# Substitutions in a minibinder against a ParE-like toxin domain

The target is a bacterial ParE-like toxin domain-containing protein.

Target sequence: MKSLTRPSFWRAYATLDPRTREAARRAYRLFAENPAHPSLRFKPLGGYDHVWSVRINEQYRAVDERRGDTIVWVWVGSHNDLDNLFG

Starting binder sequence: MTKEQIEKLAEDLGPEEIYLIKKFGGKTVDELIEELEFAAKEFGSPYMAKILKVVKKYKKKEQ

Structure prediction before any mutation:
């Protein structure tokens, strides 16, 4: 499984405070080791079969687009913002 | 980072990359490099690796 990023991901990532950026980095390392780890809640967004979410912590989520065996990270932010953007 | 540093980087980077550097980089070029190294190495992002190369080239010129 390969990971790519869009500039939109980095734009959103850059708005996070440093502690939240650290949490995102920890979640990505865990995802790279084991995407099925229960704490990640790696699952499709409701209504989308190629757009998936990953849990960073209680408040924050990352969103990716799945293309075969490639993961394209497109966004990161609060779960409230995720619901507004993708809900 | 200073206005002059940003202007020099803008010679080799586009406006989207400059926006990211302004948000991303903290107070120093070294702090920016730390964030970029994670993005380039851990994520394996070619996009971020390109930015990292430019910023490292800039840092060498300042030394």
């Amino acid at each position: 499984m390969k990971s790519l990023t869009r500039p939109s991901f980095w734009r959103a990532y850059a708005t996070l405070d440093p502690r939240t950026r650290e949490a995102a980095r920890r979640a990505y390392r865990l995802f790279a080791e084991n995407p099925a780890h229960p704490s990640l809640r790696f699952k499709p967004l409701g209504g989308y079969d190629h757009v998936w979410s990953v849990r960073i912590n209680e408040q924050y989520r990352a969103v990716d687009e799945r293309r075969g065996d490639t993961i394209v990270w497109v966004w990161v932010g609060s779960h409230n913002d995720l619901d507004n953007l993708f809900g | 980072m200073t206005k002059e540093q940003i202007e020099k980087l803008a010679e080799d980077l586009g406006p989207e990359e400059i926006y990211l550097i302004k948000k991303f980089g903290g107070k120093t070029v070294d702090e920016l490099i730390e964030e970029l190294e994670f993005a380039a190495k851990e994520f394996g992002s070619p996009y971020m690796a390109k930015i990292l190369k430019v910023v490292k080239k800039y840092k060498k010129k300042e030394q």

All structures and outcomes below are computed rather than measured, and real binding may differ.

## Glu35Val

Per the model, Glu35Val in the binder's third helix probably impairs recognition of the target. Neither this mutant nor the starting design is placed reliably on the target, so contacts cannot explain the difference. The starting design remains the parent, meaning the best design so far, from which the next mutant is made.

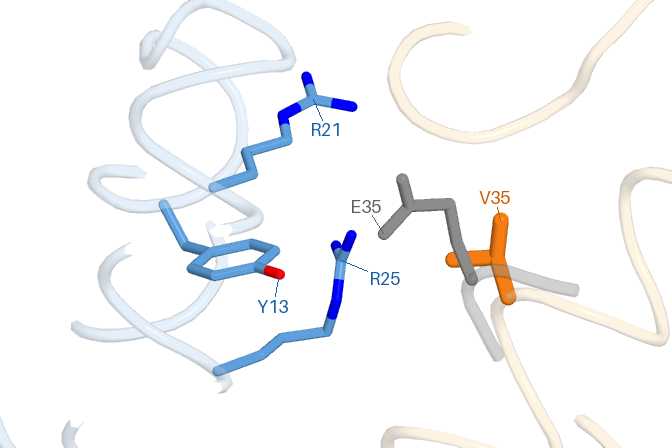
Glu35Val with target Tyr13, Arg21 and Arg25, showing the old side chain in gray, the new one in orange and target residues in blue. Throughout, dashed lines are the polar contacts of just the one model drawn; only those that persist from model to model count as bonds in the text.

## Leu20Ile

Leu20Ile, in the binder's second helix, improves predicted affinity over the parent. A well-defined complex now appears, with Ile20 resting against target Trp10 and Arg11. Isoleucine branches closer to the backbone than leucine, a shape that may better fit the indole ring and the arginine's hydrocarbon stem. This mutant becomes the parent.

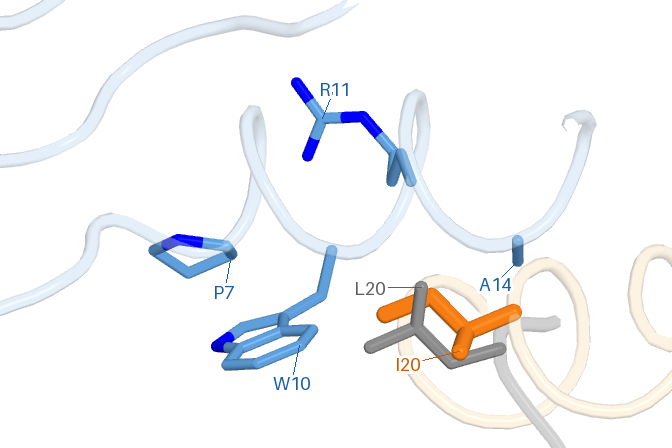
Leu20Ile with target Pro7, Trp10, Arg11 and Ala14.

## Tyr19Glu

The computed effect of Tyr19Glu on binding is negative. Tyr19, in the second helix, lies against target Arg11, whereas glutamate only grazes it. The opposite charges form no salt bridge, so the aromatic contact appears to be lost without compensation. The parent stands.

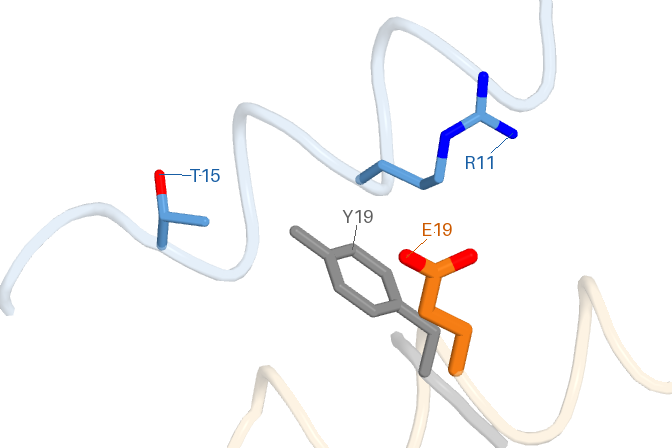
Tyr19Glu beside target Arg11 and Thr15.

## Ala39Thr and Glu42Asp

The mutant carrying Ala39Thr and Glu42Asp, both in the third helix, has lower predicted affinity than the parent. Thr39 adds target Tyr13 to alanine's contact with Trp10, while Asp42 keeps the salt bridge to target Arg29 and forms another to Arg25.

Elsewhere, binder Glu35 gains a hydrogen bond to target Tyr13, binder Phe43 exchanges target Thr5 and Trp73 for Arg25, and binder Lys23 loses target Thr15. These mixed changes do not explain the decline, and neither substitution is kept.

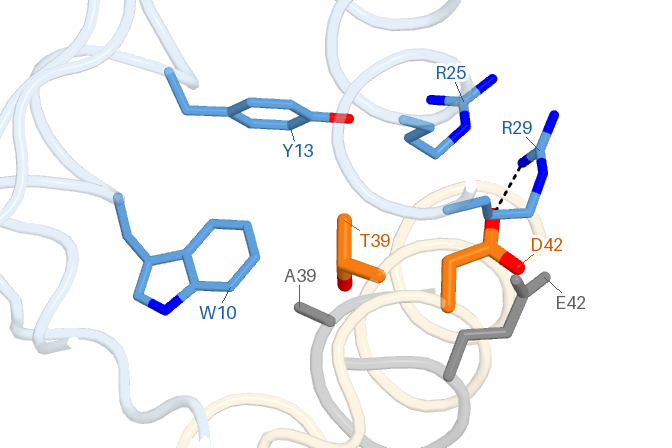
Glu42Asp and Ala39Thr with target Trp10, Tyr13, Arg25 and Arg29.

## Glu35Trp and Glu42Tyr

When Glu35Trp and Glu42Tyr are introduced, the modelled complex is far weaker. In the parent, Glu35 forms salt bridges with target Arg21 and Arg25, and Glu42 with Arg29. The mutant has no dependable placement and is discarded. Bulky neutral rings presumably cannot replace the charge pairing, although their separate effects are unknown.

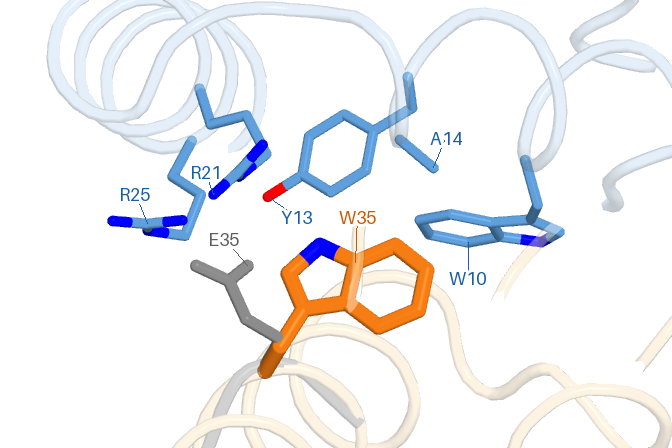
Glu35Trp, overlaid on the parent's pose, with target Trp10, Tyr13, Ala14, Arg21 and Arg25.

## Lys23Asp

For predicted binding, Lys23Asp is detrimental. Lys23 extends from the second helix across target Ala14 and Thr15, but aspartate scarcely reaches Ala14, and binder Phe24 also loses target Arg21. Lysine is retained, its long hydrocarbon segment probably supplying packing that a short acid cannot.

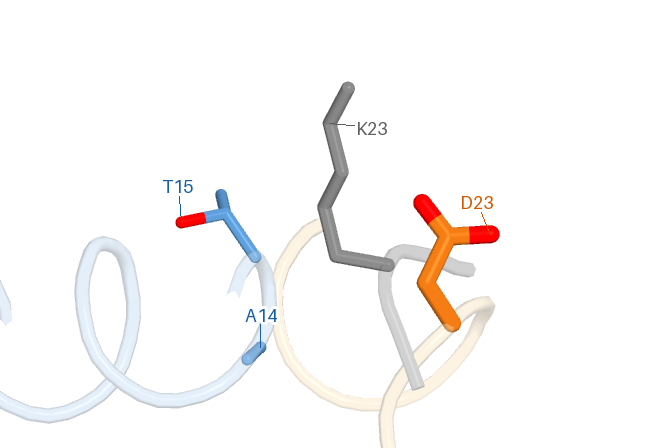
Lys23Asp beside target Ala14 and Thr15.

## Glu16Met

According to the model, Glu16Met probably impairs recognition of the target. Glu16, in the second helix, both lies against target Arg11 and forms a salt bridge with it. With methionine the binder's position becomes uncertain, plausibly because that charge pair helps orient the helix. Glu16 stays.

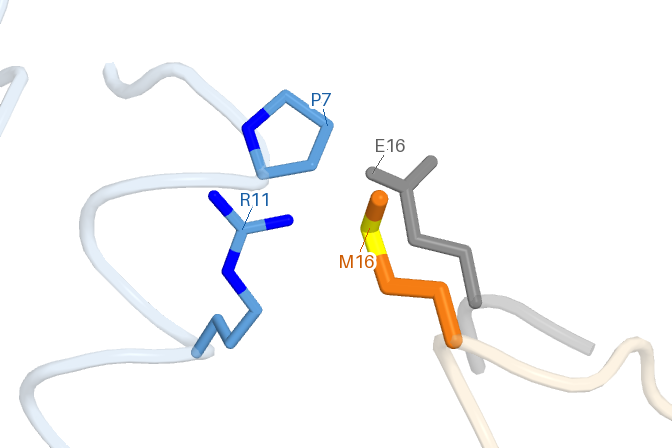
Glu16Met beside target Pro7 and Arg11.

## Phe38Ile

Predicted affinity improves over the parent with Phe38Ile, in the third helix. Both side chains contact target Arg25, but the surroundings change: that arginine now packs and pairs with binder Glu42, giving up its salt bridge to binder Glu35. Binder Phe43 also gains target Tyr13 and loses Trp73. The smaller isoleucine may give Arg25 room to settle more favorably. This mutant becomes the parent.

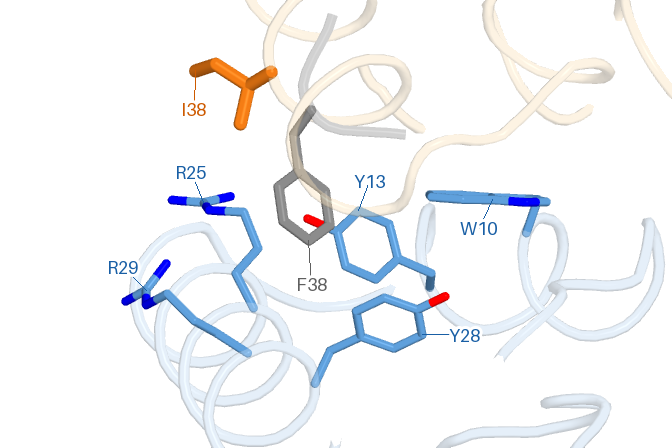
Phe38Ile with target Trp10, Tyr13, Arg25, Tyr28 and Arg29.

## Ile20Glu

The effect of Ile20Glu on modelled binding is strongly negative. Isoleucine's packing against target Trp10 and Arg11 gives way to an ill-defined complex. Despite the nearby positive charge, this site seems to need a nonpolar surface, and burying a carboxylate there would be costly. Ile20 is retained.

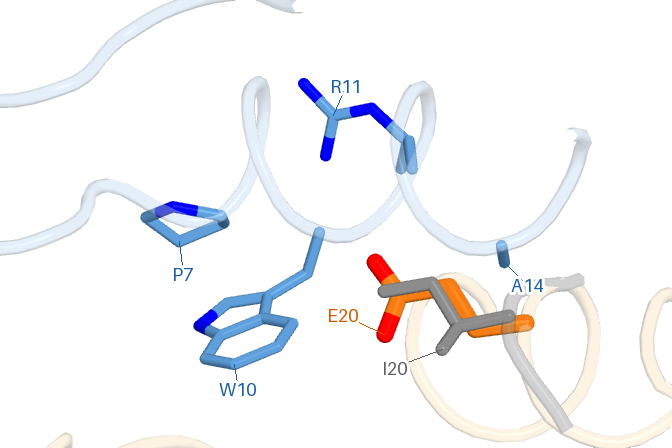
Ile20Glu with target Pro7, Trp10, Arg11 and Ala14.

## Ile20Leu and Phe43Tyr

The mutant combining Ile20Leu and Phe43Tyr has far lower predicted affinity than the parent. Leu20 still meets target Trp10 and Arg11. Tyr43, in the third helix, keeps phenylalanine's contacts with target Phe9, Trp10, Tyr13, Arg25 and Tyr28, and adds hydrogen bonds to the Arg25 backbone and, through its own backbone, to Tyr28.

Binder Ser45 and Phe24 gain contacts with target Trp10, Phe24 trades packing against target Arg21 for a backbone hydrogen bond, and binder Lys23 loses target Thr15. Extra hydrogen bonds thus do not guarantee a better prediction. Neither substitution can be blamed alone, and both are dropped.

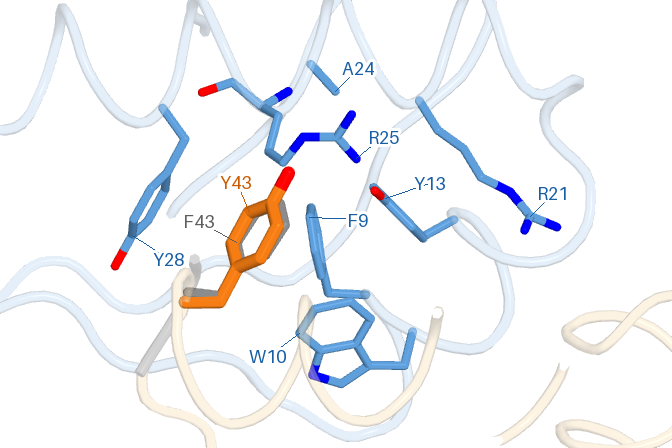
Phe43Tyr with target Phe9, Trp10, Tyr13, Arg21, Ala24, Arg25 and Tyr28.

## Ala39Thr

As far as predicted binding goes, Ala39Thr alone is about neutral. Threonine again touches target Tyr13 as well as Trp10, without evident benefit, so the parent keeps alanine. This tolerance suggests that Glu42Asp contributes to the decline when the two are paired, although that comparison uses a different parent.

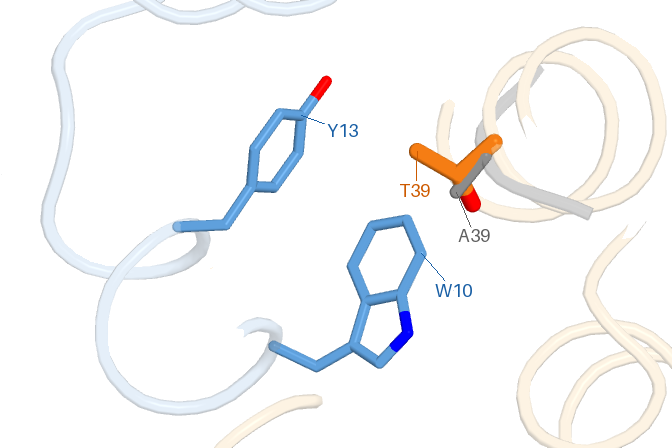
Ala39Thr beside target Trp10 and Tyr13.

## Tyr19Glu and Ala39Leu

With Tyr19Glu and Ala39Leu introduced, the complex is expected to be much weaker. Position 19 loses its hold on target Arg11. Leu39 reaches target Tyr13 in addition to Trp10, but binder Ile38 and Glu42 no longer pack against target Arg25, nor binder Phe43 against Tyr13. Leucine may wedge the third helix away, though its share of the loss is not isolated. The parent is unchanged.

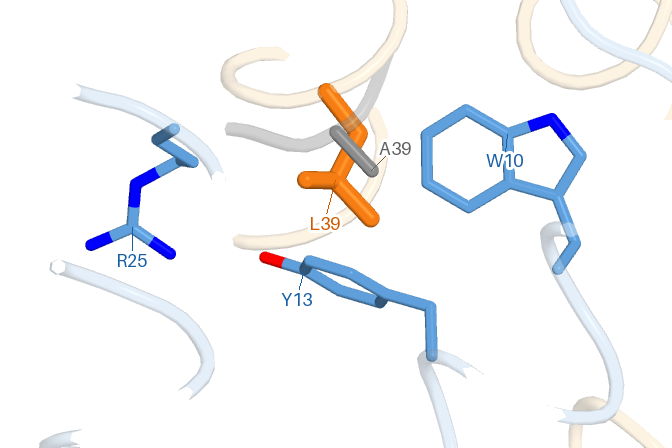
Ala39Leu with target Trp10, Tyr13 and Arg25.

## Tyr19Glu and Phe43Met

Per the model, Tyr19Glu with Phe43Met probably enhances recognition of the target. Glu19 only brushes target Arg11, while Met43 keeps the contacts with target Phe9, Trp10, Arg25 and Tyr28 and gives up Tyr13.

The contacts do not account for the gain. Since Tyr19Glu alone is unfavorable in an earlier parent, flexible methionine may fit this aromatic pocket better than a rigid ring, but no mutant tests it separately. Both substitutions pass into the new parent.

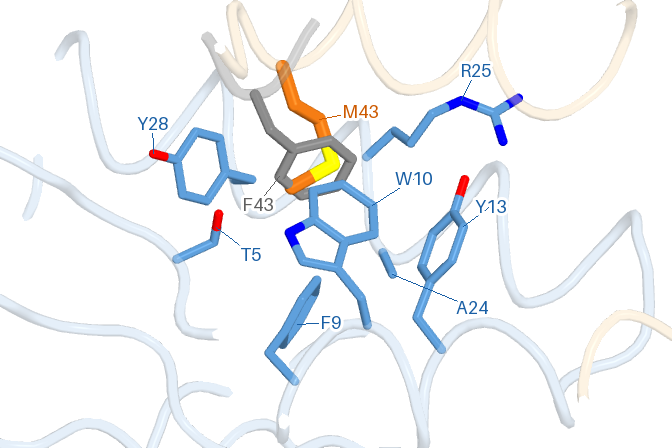
Phe43Met with target Thr5, Phe9, Trp10, Tyr13, Ala24, Arg25 and Tyr28.

## Glu42Asp and Met48Trp

Glu42Asp with Met48Trp brings a steep decline in computed affinity. In the parent, Glu42 pairs with target Arg25 and Arg29, and Met48, in the fourth helix, lies against target Trp10. The mutant cannot be positioned reliably and is set aside. The shorter reach of aspartate, crowding by tryptophan, or both could be responsible.

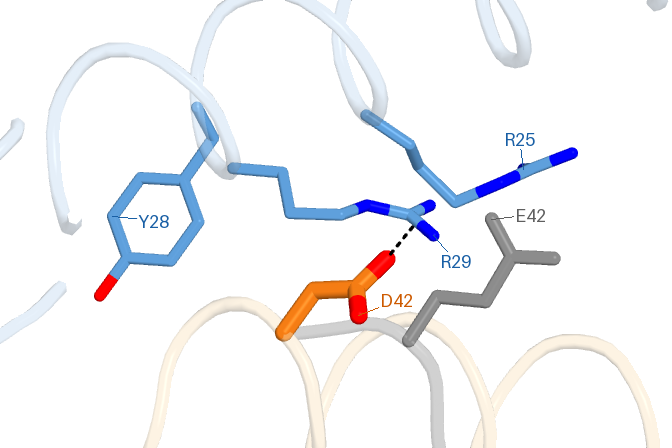
Glu42Asp with target Arg25, Tyr28 and Arg29.

## Ile20Trp

The predicted effect of Ile20Trp on binding is strongly negative. Ile20 contacts target Pro7, Trp10 and Arg11; tryptophan keeps the latter two and hydrogen-bonds to the Trp10 backbone. Binder Ser45 gains a hydrogen bond to target Thr5, but binder Glu16 loses target Pro7 and binder Phe24 loses target Tyr13. The large ring probably disturbs the seating of the second helix, and it is not kept.

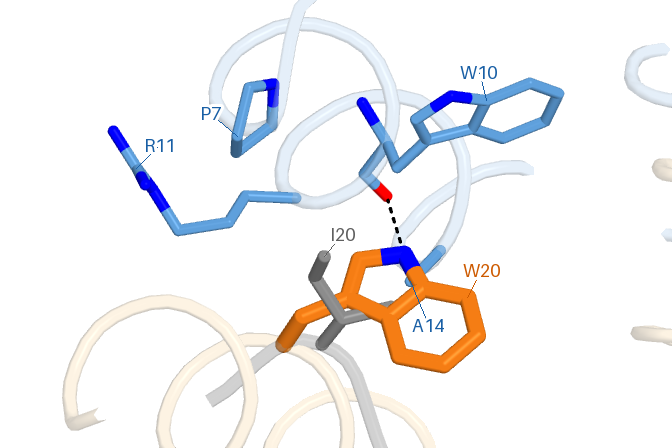
Ile20Trp with target Pro7, Trp10, Arg11 and Ala14.

## Met43Ala

The Met43Ala mutant has much lower modelled affinity than the parent. Alanine still touches target Trp10 and Tyr28 and adds a backbone hydrogen bond to Tyr28, but no longer reaches Phe9 or Arg25. A methyl group likely leaves the pocket underfilled. Met43 stays.

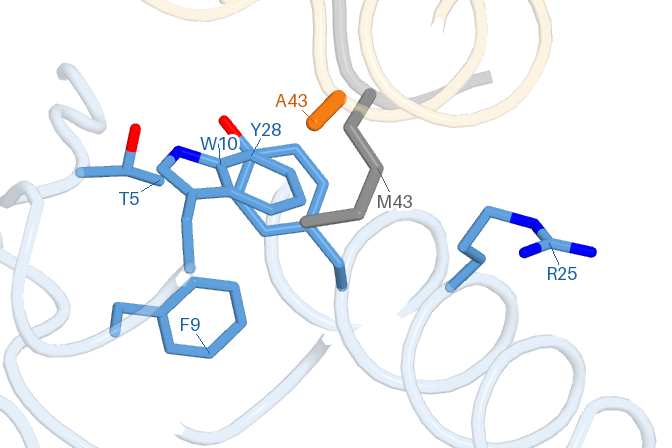
Met43Ala with target Thr5, Phe9, Trp10, Arg25 and Tyr28.

## Ala39Phe

When Ala39Phe is introduced, the predicted complex is far weaker. Alanine sits against target Trp10 and Tyr13 in the parent, whereas phenylalanine leaves no trustworthy arrangement of the two proteins. The space apparently accommodates threonine but not a large ring. Ala39 is retained.

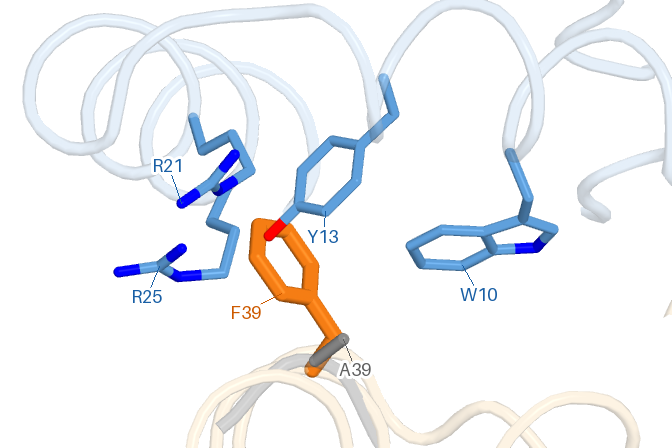
Ala39Phe, overlaid on the parent's pose, with target Trp10, Tyr13, Arg21 and Arg25.

## Ile20Gln

For computed binding, Ile20Gln is highly detrimental. The parent's packing against target Pro7, Trp10 and Arg11 is replaced by an uncertain placement. Because neutral glutamine fares poorly, as glutamate does, polarity or shape probably matters here beyond charge alone. The parent stands.

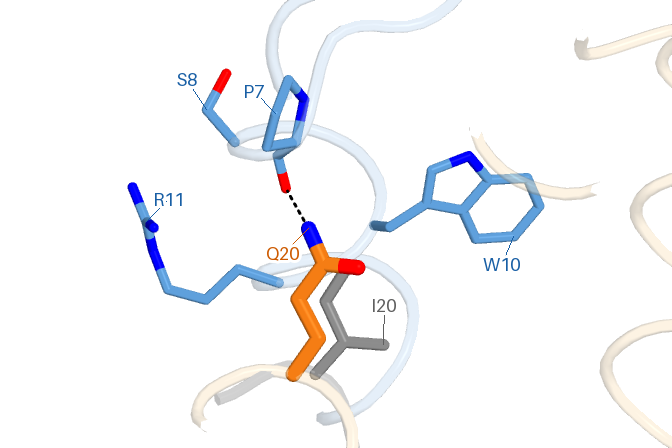
Ile20Gln with target Pro7, Ser8, Trp10 and Arg11.

## Ser45Met

In the model, Ser45Met probably impairs recognition of the target severely. Ser45, in a binder loop, only skims target Thr5 and Trp10, while methionine presses against both and against Tyr28. Binder Met43 gains a backbone hydrogen bond to Tyr28 but loses target Phe9, and binder Lys23 loses target Ala14. Added bulk in the loop may compromise packing elsewhere, and serine is kept.

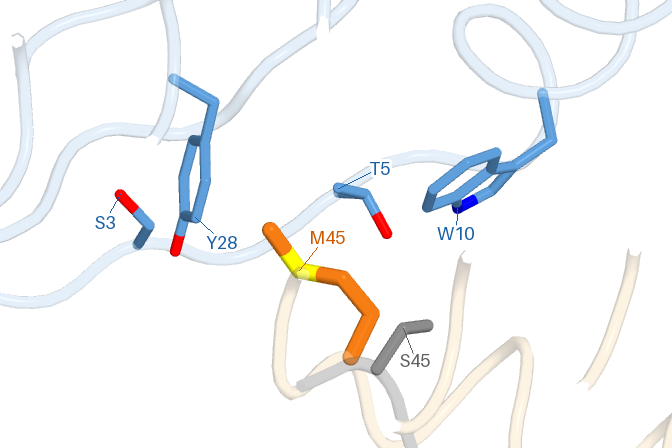
Ser45Met with target Ser3, Thr5, Trp10 and Tyr28.

## Leu20Ile, Phe38Ile, Tyr19Glu and Phe43Met together

The best design of the series carries these four substitutions. It has a confidently modelled interface and is predicted to bind far better than the starting design.

Final binder sequence: MTKEQIEKLAEDLGPEEIEIIKKFGGKTVDELIEELEIAAKEMGSPYMAKILKVVKKYKKKEQ

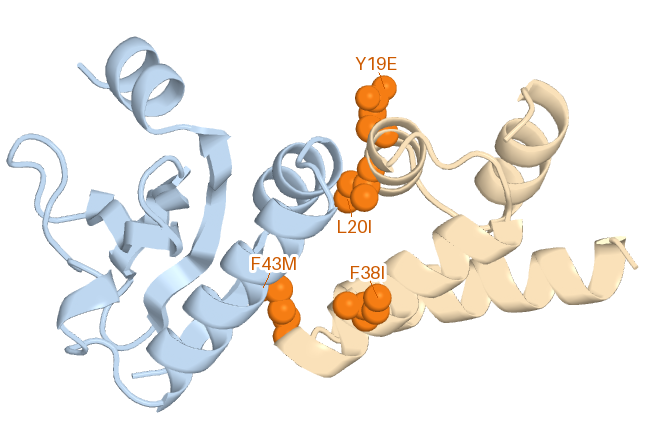
The final complex, with the target pale blue, the binder pale orange and side chains that differ from the start as orange spheres.

The predictions favor a binder that surrounds target Trp10 with closely fitted, largely nonpolar side chains, here Ile20, Ala39, Met43, Tyr47 and Met48. Binder position 20 prefers isoleucine to every alternative tried, and position 39 suits a small residue. Position 43 appears to need enough length to reach target Phe9 and Arg25, as methionine does. Binder Lys23 and Phe24 extend the packing across target Tyr13, Ala14 and Thr15.

Beside this patch, the predictions favor glutamates facing the target's arginines: binder Glu35 pairs with Arg21, and binder Glu42 with Arg25 and Arg29, with isoleucine preferred to phenylalanine at binder position 38. Glutamate is also preferred to methionine at binder position 16, although its contact in the final complex is with target Pro7.

The changes to avoid, on these predictions, are polar or oversized residues at binder position 20, bulk at 39 or 45, aspartate at 23, alanine at 43, and joint replacement of the acids at 35 and 42 with aromatic rings.